Improving an antibody Fv against an Acinetobacter toxin domain

The target is a polymorphic toxin type 46 domain-containing protein from an unclassified Acinetobacter.

Target sequence: MIIVPTEIYELIPVGKGAGIVSKATGKVIAKFDDTKQAKKVLENIKVSQEARNASNFDHHKAMDFYIGKVGYSTERARSHVDGIDFNFPVNRTTLKIDEKYVQHIKDGRIGNYFAPVGTPANHLGINPAGRVPITFAPVKETEALKSKAREIVDTWTDPNKPYPAKGDGTQYFVPNKENLKQVK

Starting Fv, with VH and VL each numbered sequentially: VH: QVQLVQSGAEVKKPGSSVKVSCKASGGSISKHGTGWVRQAPGQGLEWVGSVFPLYGLTNYARKFQGRVTITADKSSNIAYMELTSLRFEDTAVYYCARDKGDDDGGGPYPDFTEIDVWGQGTTVTVSS VL: QSALTQPPSASGSPGQSVTISCTGTYNDVGKYQPFSWYQQHAGKVPKLMIFEVSERPSGVPDRFSGSKSGNTASLTVSGLQAEDEADYYCSSWNRRLSSLVFGGGTKLTVL

All structures and binding outcomes here are computational predictions, and none has been measured.

Round 1 tries VH D104W/P108R/Y109F, and computed binding goes down. In the starting design, which is the parent sequence, VH Pro108 rests on target Ile152 and VH Tyr109 lies against target His80 and Tyr113, while VH Asp104 has no lasting contact. The variant cannot be placed reliably, so crowding by the larger tryptophan and arginine is only a possibility.

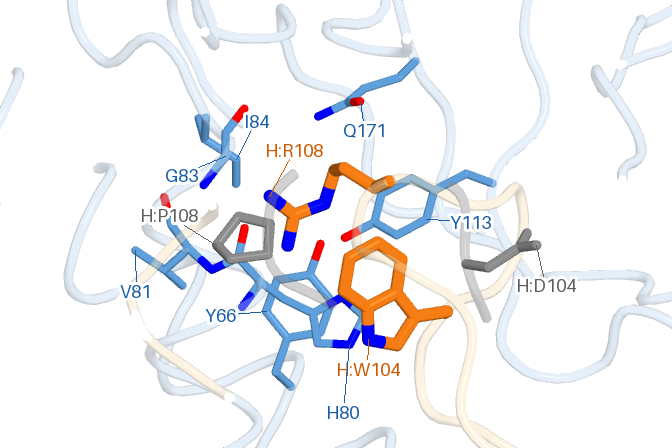
VH P108R/D104W laid onto the parent's pose near target His80, Gly83 and Tyr113, with old side chains gray, new ones orange and target residues blue. Here and below, any dashes link polar atoms that lie close in one sampled model; the text goes by what most predictions agree on, which may be fewer bonds.

Round 2 combines VH T58Y/D103L/Y109Q with VL E55T and is strongly disfavored by the calculation. The ring that met target His80 and Tyr113 is gone, as is an acidic side chain near target Arg109. The other two positions only graze the target. With no dependable model of the new complex, the cause stays open.

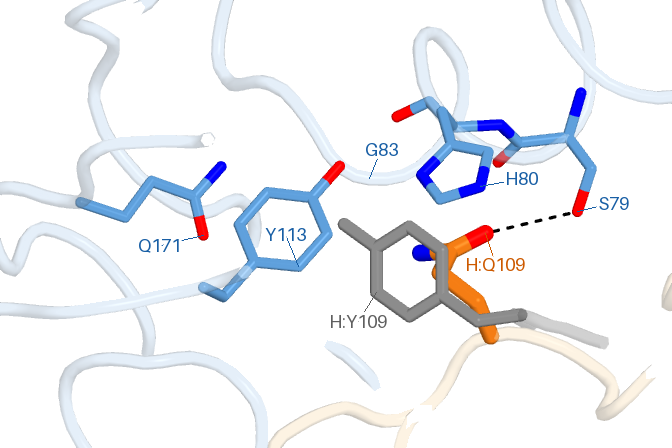
VH Y109Q with target Ser79, His80 and Tyr113.

Round 3 makes VH D104L/G107Q with VL Y32T/E55P, and computed binding falls sharply. Of the replaced residues, only VL Tyr32 has substantial contacts, lying along target Glu75 and Ser79. Threonine may be too short to cover that helix, although the variant's placement is too uncertain to tell.

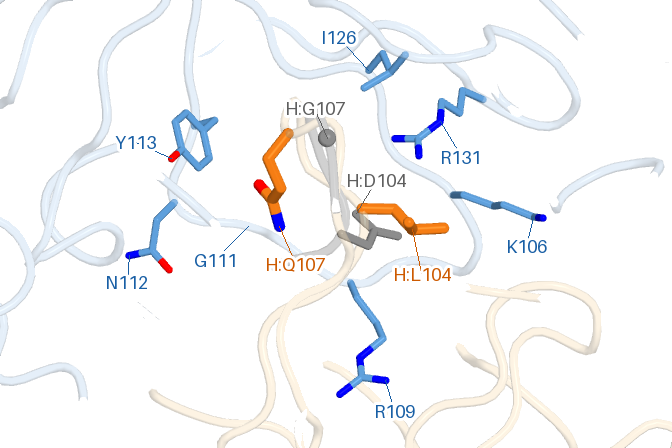
VH D104L/G107Q with target Arg109, Tyr113 and Ile126.

In round 4, VH D103N/G107I with VL Y26S has a negative predicted effect. VH Asp103 brushes target Arg109, Gly111 and Asn112, VH Gly107 skims target Gly125, and VL Tyr26 makes no regular contact. These light contacts do not explain the loss, and no trustworthy binding arrangement emerges.

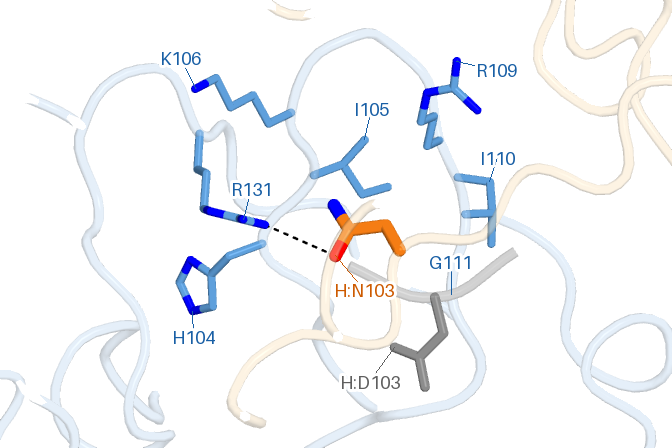
VH D103N with target Arg109, Ile110 and Arg131.

Round 5, VH Y55K/G106A, is computed to be very unfavorable. VH Tyr55 sits against target Ile110 and Phe136 and hydrogen bonds to the target backbone at Lys177 and Leu180, whereas VH Gly106 just reaches target Ile126. A charged lysine probably suits that hydrophobic patch poorly, but the variant has no reliable pose and the alanine may also matter.

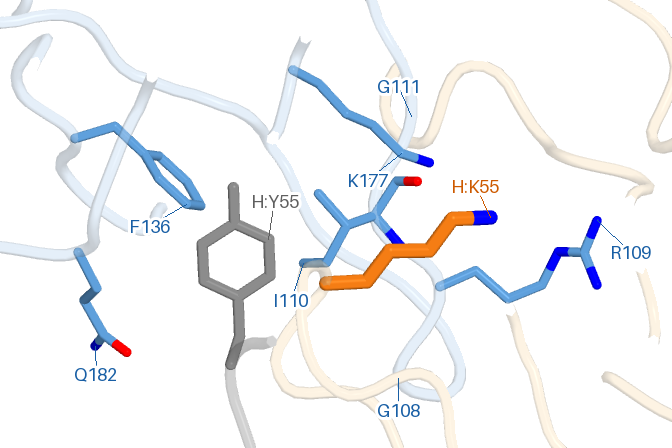
VH Y55K laid onto the parent's pose near target Ile110, Phe136 and Lys177.

Round 6 introduces VH Y55F/D104G/Y109G/P110G, and computed binding goes up greatly. VH Phe55 gives up the tyrosine's hydrogen bonds but stays against target Ile110 and Phe136 and adds Lys181. In CDR-H3, VH Gly109 only skims target Ser79 and His80, VH Gly104 comes lightly against target His80 and Tyr113, and VH Gly110 has no steady partner.

Unchanged residues gain contacts too: VH Pro108 meets target Gly83, VH Asp111 forms a salt bridge with target Arg131, and VL Asp28 reaches target Trp156. Glycine permits backbone shapes that other residues resist, so the loop may now settle more comfortably. All four replacements enter the parent sequence.

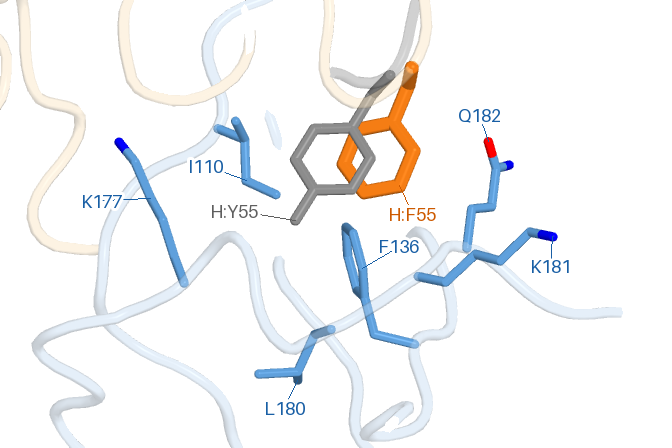
VH Y55F with target Ile110, Phe136, Lys177 and Lys181.

With VH F52N/L57M/F112Y in round 7, computed binding goes down. VH Asn52 touches target Ile110 where the phenylalanine met Arg109. VH Met57 extends beyond target Gly108 to Ile105 and Ile134, and VH Tyr112 keeps target Arg76 while hydrogen bonding to Ser79 and Arg109. However, VH Asp99 and Thr113 lose their polar links to target Arg109, and VH Asp111 loses target Arg131. Added contacts do not guarantee a better prediction.

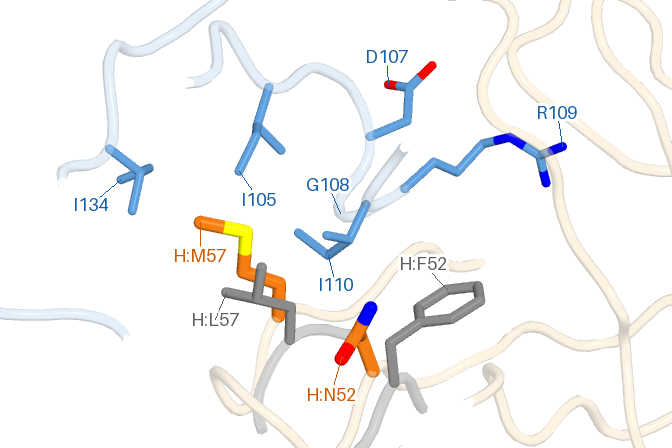
VH L57M/F52N with target Ile105, Gly108, Arg109 and Ile110.

Round 8 restores starting residues through VH F55Y/G109Y/G110P, and the predicted effect is strongly negative. VH Tyr55 recovers its hydrogen bonds, and VH Tyr109 meets target His80, Gly83, Tyr113 and Gln171, while VH Pro110 stays out of contact. Meanwhile, VH Asp111 parts from target Arg131, VL Tyr32 from target Arg76, and VL Arg96 from target Trp156. Since VH Gly104 remains, that glycine alone does not account for round 6.

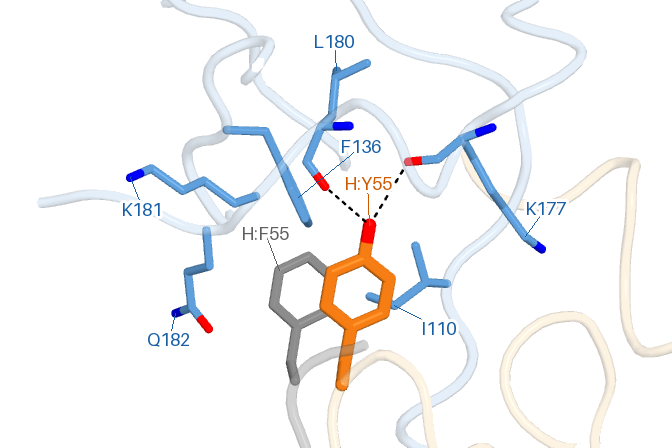
VH F55Y with target Ile110, Phe136, Lys177 and Leu180.

Round 9 tests VH G105L/G106Y/P108N/D111T, which the calculation heavily disfavors. It replaces glycines close to target Tyr113 and Ile126, the proline against target Gly83 and Ile152, and the aspartate paired with target Arg131. Bulk may obstruct the loop's fit, but no convincing complex is available to check this.

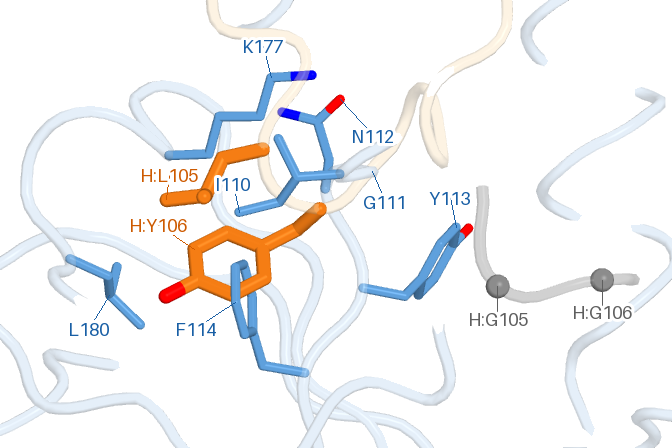
VH G106Y/G105L laid onto the parent's pose near target Ile110, Asn112 and Tyr113.

In round 10, VH F52T with VL G30S sends computed binding far down. VH Thr52 hydrogen bonds to the backbone of target Gly108 instead of lying against Arg109, and VL Ser30 loses the glycine's faint contact with target Trp156. The Fv shifts, shedding the same polar links as in round 7. A small polar side chain may be a poor substitute for the phenyl ring.

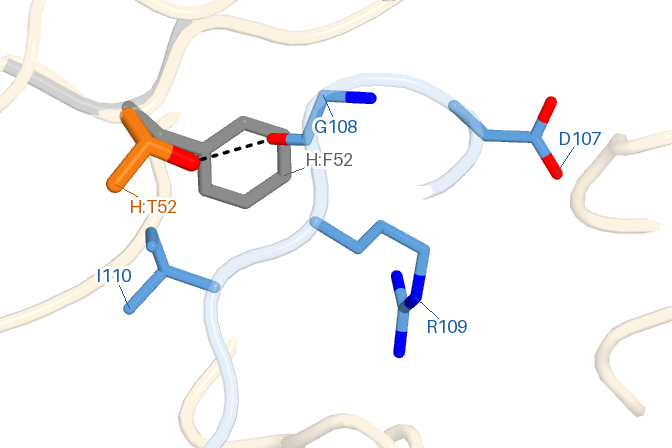
VH F52T with target Gly108, Arg109 and Ile110.

Round 11 brings VH P108T/F112Y with VL P34F and is computed to be favorable. VH Thr108 retains target Gly83 and Ile152, adds Asp82, and hydrogen bonds to the target backbone at Ser79 and Gly83, something proline has no donor for. VL Phe34 covers target Glu75, Arg76 and Ser79, where proline made no lasting contact. VH Tyr112 stays on target Arg76, and both it and VH Asp102 make backbone hydrogen bonds to target Arg109. VL Tyr32 gains target Asp82 and Trp156.

The polar links lost in rounds 7 and 10 disappear here too, so they seem dispensable. Fuller coverage of the target helix plausibly compensates, though no single replacement can be credited. All three join the parent sequence.

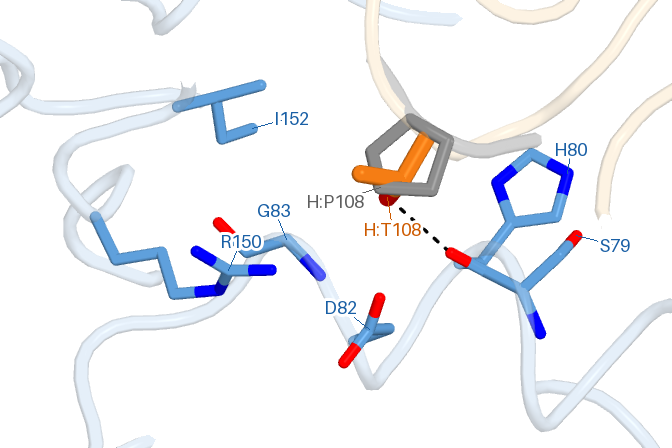
VH P108T with target Ser79, Asp82, Gly83 and Ile152.

Round 12, VH G106P/D111Y with VL Y26H/R96P, has a large negative predicted effect. VH Pro106 now meets target Tyr113, and VH Tyr111 engages target Arg109 more closely. But VL His26 loses the tyrosine's hold on target Trp156 and Pro159, and VL Pro96 only brushes Trp156. The Fv moves, separating VH Asn59 from target Asp107 and breaking the hydrogen bond from VH Asp102 to target Arg109. New CDR-H3 hydrogen bonds to target Asn112 and Ser79 apparently cannot compensate.

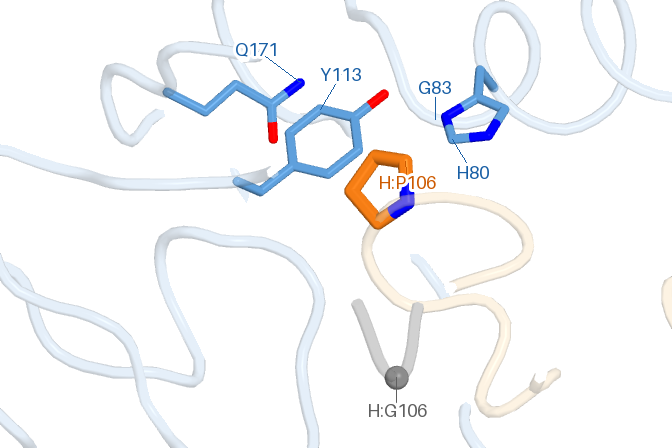
VH G106P with target His80, Gly83 and Tyr113, the parent laid onto the new pose.

For VH T113S with VL S99A in round 13, computed binding goes up. Neither position has a steady target contact before or after, so any effect is presumably indirect. Backbone-to-backbone hydrogen bonds appear between VH Asp103 and target Ile110, and between VH Gly109 and target Ser79, suggesting that the smaller side chains let CDR-H3 adjust. Both replacements pass into the parent sequence.

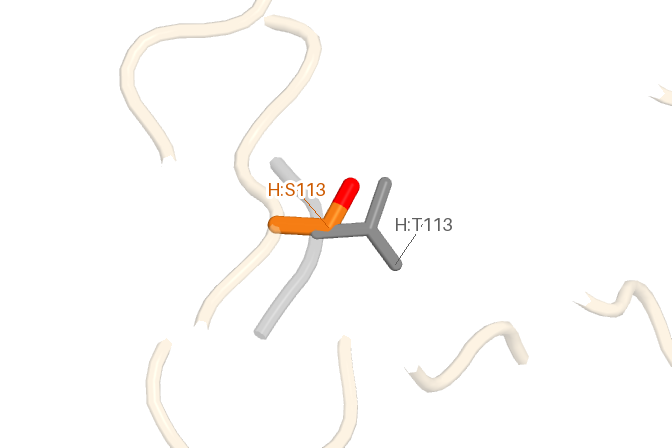
VH T113S, with no target residue close enough to be drawn.

Round 14 tries VH F52W/T58V/D103L and is strongly disfavored by the calculation. VH Trp52 loses the phenylalanine's contacts with target Ile110 and Lys177, and VH Val58 remains peripheral. VH Leu103 still touches target Arg109 but lacks the aspartate's salt bridge to target Arg131 and its backbone bond to Ile110. VH Phe55 also leaves target Leu180, and VH Thr108 leaves target Asp82. The larger ring and the missing charge are both plausible causes.

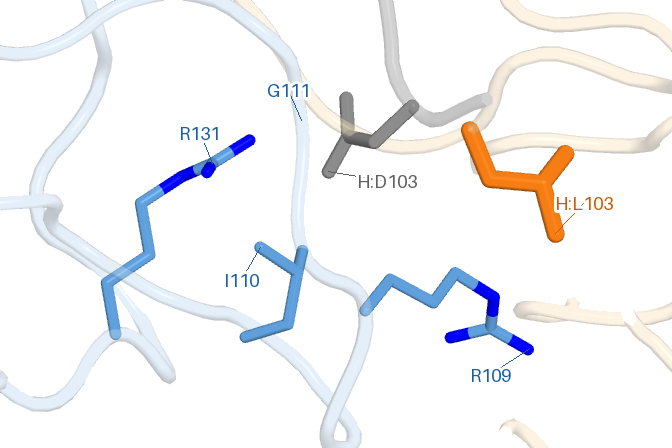
VH D103L with target Arg109, Ile110 and Arg131.

The best design is the round 13 sequence, carrying VH Y55F/D104G/P108T/Y109G/P110G/F112Y/T113S and VL P34F/S99A. Its interface is confidently modelled, and its predicted binding is far better than at the start.

Final Fv: VH: QVQLVQSGAEVKKPGSSVKVSCKASGGSISKHGTGWVRQAPGQGLEWVGSVFPLFGLTNYARKFQGRVTITADKSSNIAYMELTSLRFEDTAVYYCARDKGDDGGGGTGGDYSEIDVWGQGTTVTVSS VL: QSALTQPPSASGSPGQSVTISCTGTYNDVGKYQFFSWYQQHAGKVPKLMIFEVSERPSGVPDRFSGSKSGNTASLTVSGLQAEDEADYYCSSWNRRLSALVFGGGTKLTVL

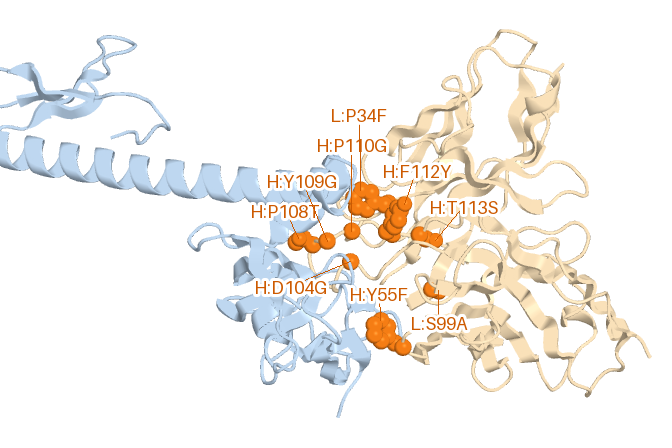
The final complex, with the target pale blue, the binder pale orange and side chains that differ from the start as orange spheres.

Against this target, the predictions favor hydrophobic CDR-H2 side chains, VH Phe52, Phe55 and Leu57, around target Ile110, with VH Phe55 also reaching Phe136. Along the target helix from Glu75 to Gly83, they favor aromatic rings at VL 32, VL 34 and VH 112, a small hydrogen bond donor at VH 108, and glycines at VH 109 and 110 whose backbones bond to target Ser79. Acidic residues complement the basic surface, pairing VH Asp102 with target Lys177, VH Asp103 with target Arg131, and VL Glu52 with target Arg76. VL Trp93 against target Arg109, VL Arg95 against target Trp156, and the polar VH Asn59 and VL Ser98 at target Asp107 complete the site.

The predictions disfavor variants that put bulky or rigid residues at VH 104 to 107, replace VH Phe52, remove the charge at VH 103, or place lysine at VH 55. These replacements all come in combinations, so each warning is an inference.